# Mutating a minibinder against a putative pre-16S rRNA nuclease

The target is a putative pre-16S rRNA nuclease from Actinomycetota, or possibly one domain of it.

Target sequence: MKALALDLGRARTGVAVSDPTGTLVRPLPVIREVDGPGGAAELDAVIAREAPEVIVIGQPLLMSGEAGEQAHHASSFAGRLRSRVDARVLLVDERMSTVEAERRARESGSATDIDSLAACVILEVWLAAQQEAA

Starting binder, 72 residues: NMSQVDYMLEGEKMARRLIEKYGGDFDKAFEELKKEAKELLEKNGITNEEEQKRYIEQFKYFLEEALKKLQQ

The target site combines a strand (Val25 to Pro27) and its flanking loops, helical residues including Arg104, Leu117, Cys120 and Glu124, and a loop from Gly109 to Thr112. The binder presents its first and third helices to this surface. All structures and outcomes here are computed predictions, untested by experiment. Each variant is built on the running best, initially the starting binder, and compared with it.

## L9I, Q58F and F62Y

Due to L9I, Q58F and F62Y, the predicted interaction is undermined. Binder Leu9 originally lies against target Arg104, Ser108 and Leu117, Gln58 hydrogen-bonds to the target's Val25 backbone, and Phe62 rests on target Pro27. Phenylalanine cannot supply a side-chain hydrogen bond, but the variant has no reliable placement, so the cause is unresolved.

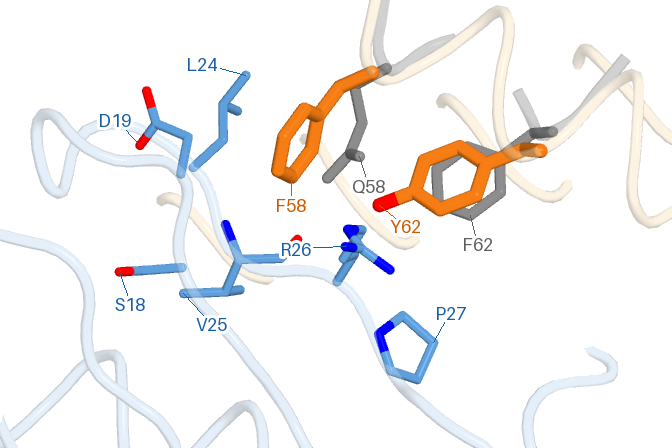
Q58F and F62Y near target Leu24 to Pro27, with old side chains gray, new ones orange and target residues blue. Dashes in these pictures mark polar contacts in a single prediction; the text goes by what most predictions agree on, which may be fewer bonds.

## D6E, E51D and Y55F

Once D6E, E51D and Y55F are made, the binder is expected to grip the target far more loosely than the running best does. Binder Asp6 and Glu51 only graze the target, while Tyr55 contacts target Thr23 and Leu24. These conservative mutations leave the binding mode uncertain, and the old contacts do not explain why.

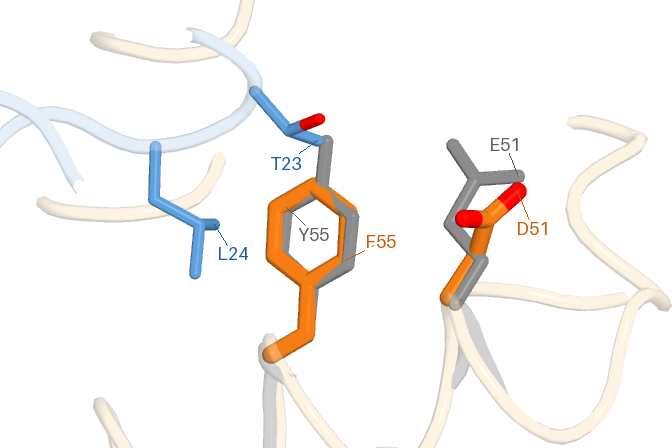
Y55F and E51D with target Thr23 and Leu24.

## M8Y

Introduced into the binder, M8Y gives an improved predicted affinity and is carried forward. In helix 1, Met8 touches target Val25, Pro27 and Cys120, whereas Tyr8 lies against Arg26 and Pro27. Aromatic rings pair well with proline, which may explain the gain. Elsewhere, binder Arg16 gains a hydrogen bond to the target's Ser108 backbone, and binder Phe62 leaves Pro27.

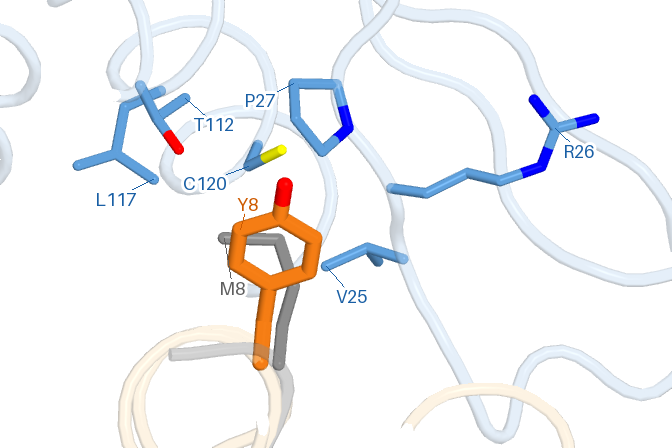
M8Y with target Val25, Arg26, Pro27 and Cys120.

## Y8F, E12R and R54K

In the Y8F, E12R and R54K variant, the binder's computed hold on the target is much weaker, with no dependable pose. Binder Tyr8 loses its hydroxyl, and Arg54, which touches target Thr21, is shortened. Binder Glu12 hydrogen-bonds to target Ser110 and Thr112, so replacing this acceptor with a positively charged donor is one plausible cause.

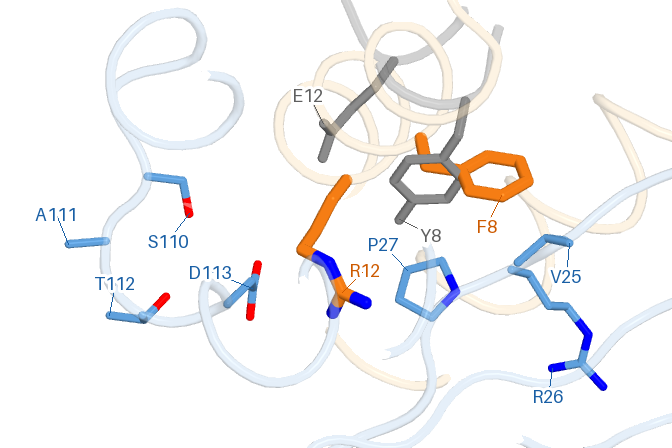
Y8F and E12R with target Val25 to Pro27 and Ser110 to Asp113.

## D6P, Y8R and Y55L

What is modeled in this case is D6P with Y8R and Y55L, and the combination appears to impair binding severely. No trustworthy complex emerges. In the running best, binder Asp6 forms a salt bridge with target Arg104; proline removes that charge and may distort helix 1. The binder also loses the rings that meet target Pro27 and Leu24.

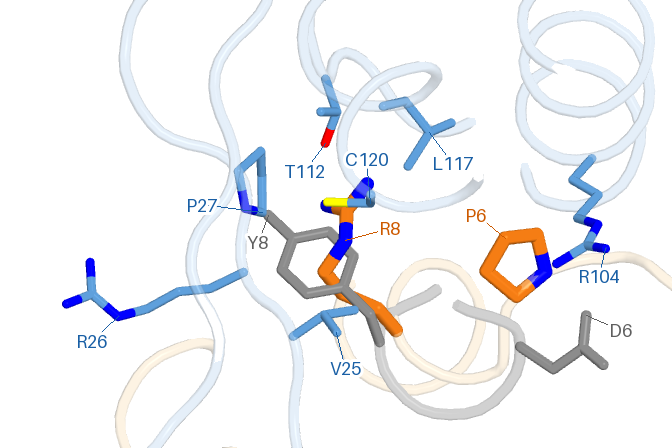
Y8R and D6P with target Val25 to Pro27 and Arg104.

## D6E, L9F and R54A

Due to D6E, L9F and R54A, the predicted interaction is badly undermined and its geometry is uncertain. Glutamate lengthens the binder's partner for target Arg104, phenylalanine may crowd target Ser108 and Leu117, and alanine is probably too short to reach target Thr21. Their effects cannot be separated.

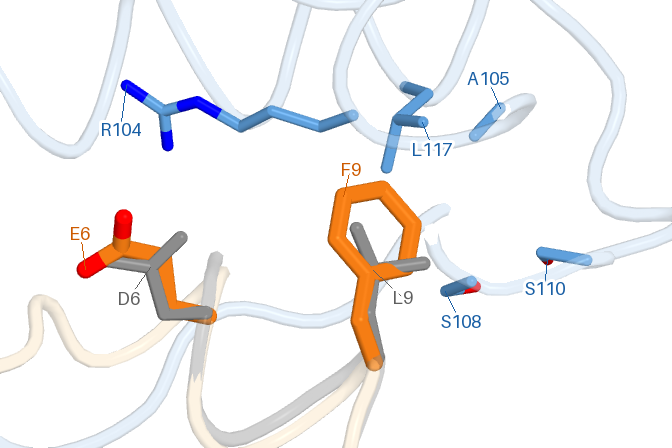
L9F and D6E with target Arg104, Ser108 and Leu117.

## Y8V, Q58Y and Y61W

Once Y8V, Q58Y and Y61W are made, the binder is predicted to grip the target far more tightly, and this variant becomes the running best. Binder Val8 contacts target Val25 and Pro27, giving up Arg26. Binder Tyr58 keeps the hydrogen bond to the Val25 backbone and extends its packing from Leu24 to Val25 and Arg26. Binder Trp61 covers Arg26 and Pro27, where Tyr61 has no stable contact.

One reading is that the smaller residue in helix 1 lets the rings of helix 3 take over the target strand, although no single mutation can be credited.

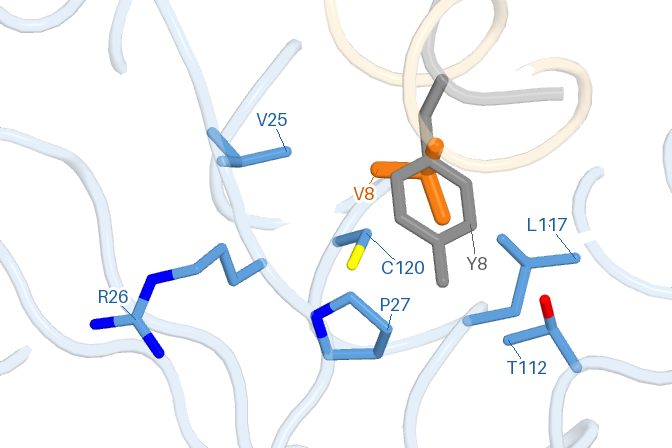
Y8V with target Val25, Arg26, Pro27 and Cys120.

## Q4L, Y7M and Y58F

Introduced into the binder, Q4L, Y7M and Y58F give a severely compromised predicted affinity, without a credible pose. In the running best, Gln4 rests on target Val25 and Tyr7 on target Leu24. Y58F removes the hydroxyl that probably bonds to the Val25 backbone. Both variants containing Phe58 fare poorly, though each carries other mutations.

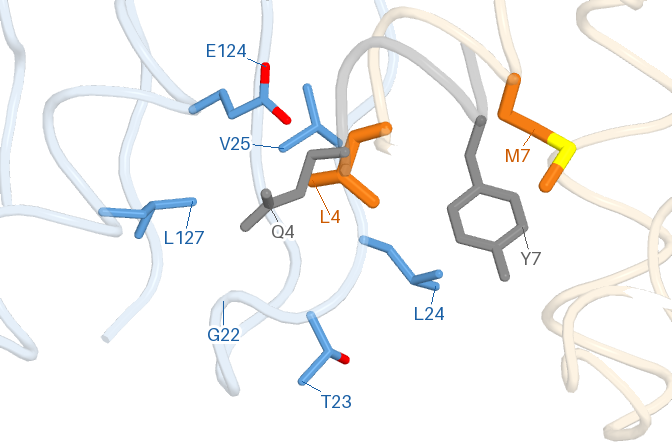
Q4L and Y7M with target Thr23 to Val25 and Glu124.

## Q4K, E12Q and K13N

In the Q4K, E12Q and K13N variant, the binder's modeled hold is much weaker. Binder Lys4 gains contacts with target Thr23 and Leu127, but binder Gln12 trades target Ser110 and Ala111 for Thr112. Binder Lys13 lies along target Ser108 to Ser110 and bonds to the Ser108 backbone, whereas the shorter Asn13 scarcely reaches them. The salt bridge to target Arg104 also disappears. These losses seem to outweigh the gain.

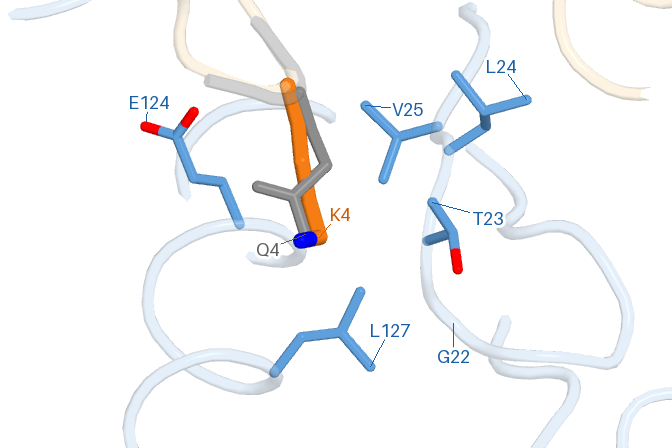
Q4K with target Thr23, Val25, Glu124 and Leu127.

## D6E, V8I and E12T

What is modeled here is D6E with V8I and E12T, and the set appears to impair binding greatly, leaving the pose unsettled. Binder Thr12 may fall short of target Ser110 and Ala111, Ile8 adds bulk against target Val25 and Pro27, and Glu6 may misplace the charge facing target Arg104.

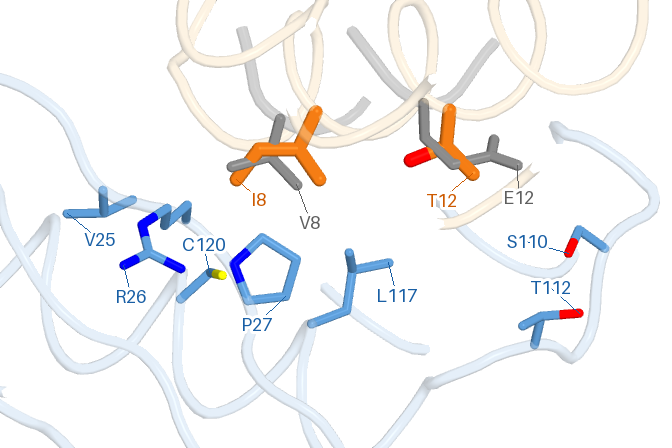
V8I and E12T with target Val25, Pro27, Ser110 and Thr112.

## Q4I, A66S and L70A

Due to Q4I, A66S and L70A, the predicted interaction is reinforced, and all three are retained. Binder Ile4 keeps the backbone hydrogen bond to target Glu124 and lies across Thr23, Val25 and Glu124, where a branched nonpolar side chain plausibly fits well. Binder Val8 gains target Cys120, and binder Arg54 bonds to target Thr21. Binder positions 66 and 70 make no lasting target contact before or after, though they could act indirectly.

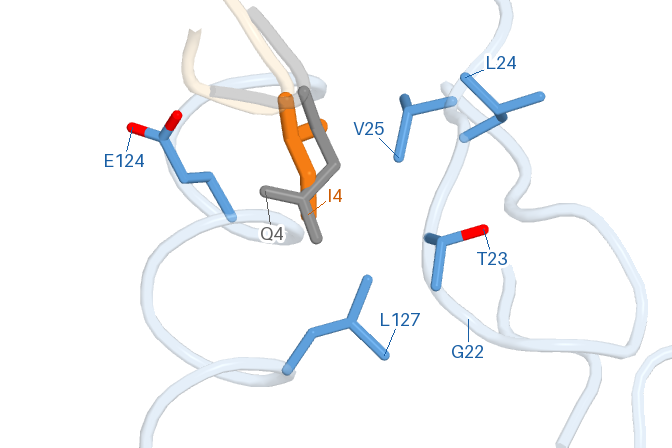
Q4I with target Thr23, Val25 and Glu124.

## L9Q

Once L9Q is made, the binder is expected to grip the target far more loosely than the running best does, and it cannot be placed with confidence. Binder Leu9 nestles among target Arg104, Ser108, Ser110 and Leu117. Glutamine is similar in size but polar, and burying its amide beside Leu117 is probably costly.

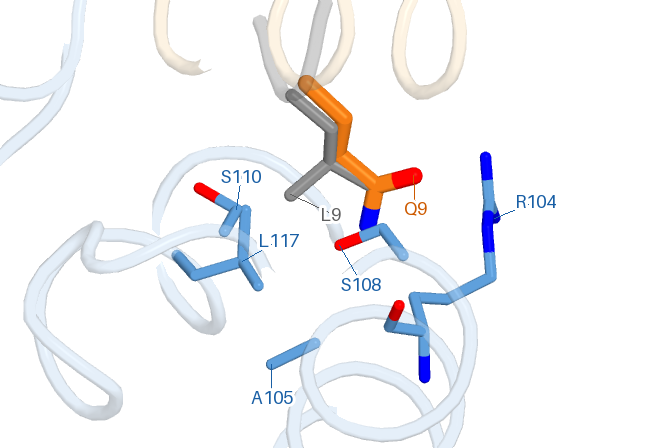
L9Q with target Arg104, Ser108, Ser110 and Leu117.

## V5H, V8K and R54Q

Introduced into the binder, V5H, V8K and R54Q leave predicted affinity heavily compromised and the pose doubtful. Binder Val5 sits against target Cys120 and Val121, and Val8 against Val25, Pro27 and Cys120, a greasy surface that probably disfavors polar replacements. Binder Arg54 now forms a salt bridge with target Asp19, which neutral glutamine cannot preserve.

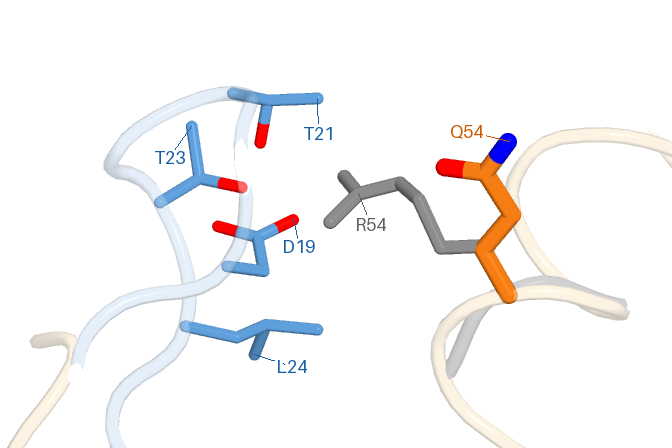
R54Q with target Asp19, Thr21 and Thr23.

## R16K

In the R16K variant, the binder's predicted hold is weaker. Binder Arg16 bonds to the target's Gly109 backbone and leans on Ala111, while Lys16 makes no persistent contact. Binder Glu12 gains bonds to target Thr112, but the links from Asp6 to target Arg104 and from Lys13 to the target's Ser108 backbone are lost. With charge unchanged, arginine's reach and guanidinium group seem to matter.

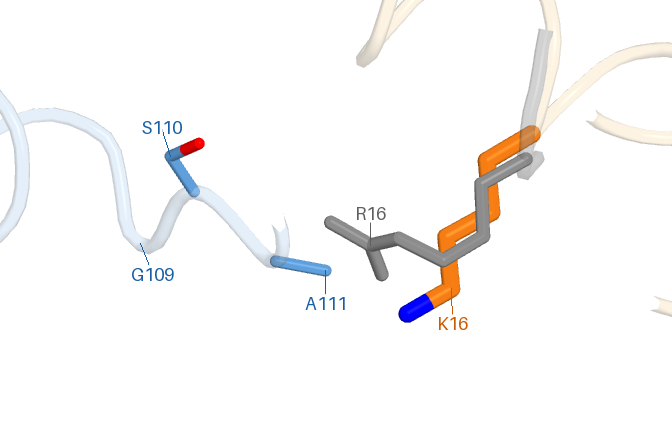
R16K with target Gly109, Ser110 and Ala111.

## L9Y, K13P and R54W

What is modeled in this case is L9Y with K13P and R54W, which together appear to impair binding sharply, with no convincing pose. Binder Tyr9 may be too large beside target Leu117, Pro13 may kink helix 1 opposite target Ser108, and Trp54 cannot form the salt bridge to target Asp19.

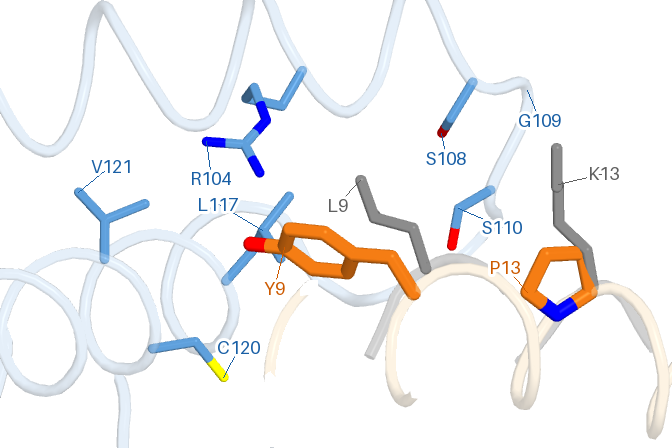
L9Y and K13P with target Arg104, Ser108 to Ser110 and Leu117.

## I4N, Y58N and W61Y

Due to I4N, Y58N and W61Y, the modeled interaction is greatly undermined. Binder Asn4 gains a bond to the target's Thr23 backbone, and binder Asn58 retains the bond to the Val25 backbone but loses tyrosine's packing along Leu24 to Arg26. Binder Tyr61 keeps target Arg26 but not Pro27. Hydrogen bonds apparently cannot replace the lost nonpolar cover.

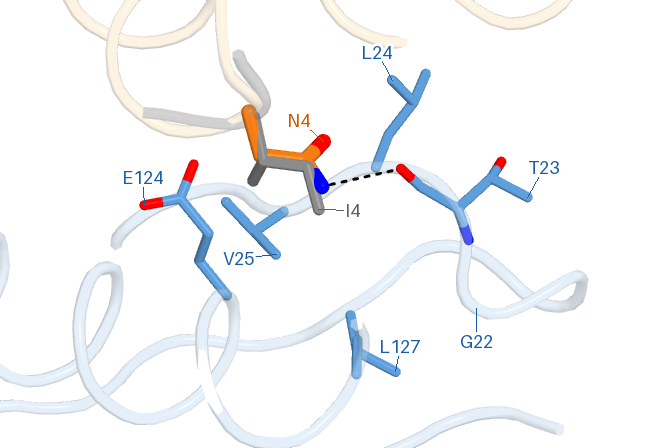
I4N with target Thr23 to Val25 and Glu124.

## What the predictions favor

The overall best design carries Q4I, M8V, Q58Y, Y61W, A66S and L70A. It is predicted to bind far better than the starting binder, through a confidently modeled interface.

Its sequence: NMSIVDYVLEGEKMARRLIEKYGGDFDKAFEELKKEAKELLEKNGITNEEEQKRYIEYFKWFLEESLKKAQQ

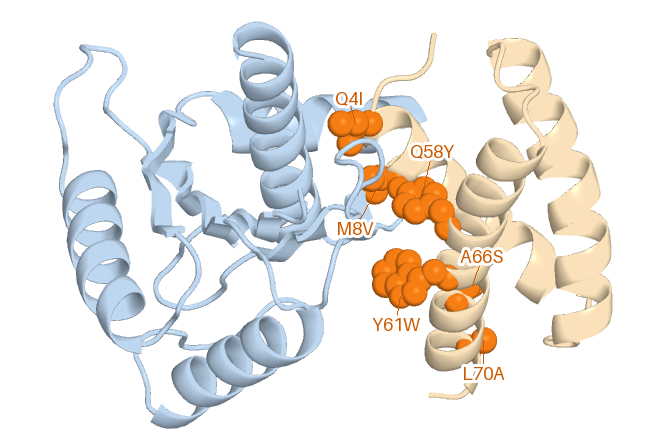
The whole complex, with the target pale blue, the binder pale orange and side chains that differ from the start as orange spheres.

The predictions favor a nonpolar center in binder helix 1: Ile4 on target Val25, Val5 and Val8 around target Cys120, and Leu9 against target Leu117. In helix 3 they favor large aromatics over the target strand, with Tyr58 also bonding to its backbone, and Trp61 and Phe62 covering Pro27. Around this center, binder Asp6 and Arg54 pair with target Arg104 and Asp19, while binder Glu12, Lys13 and Arg16 hydrogen-bond along target Ser108 to Ala111.

The clearest mutations to avoid, each examined alone, are glutamine at binder position 9 and lysine at 16. Combined mutations suggest, less firmly, avoiding other replacements of Leu9, charge at position 8, proline in helix 1, smaller side chains at 58 and 61, and changes to Asp6, Glu12, Lys13 or Arg54.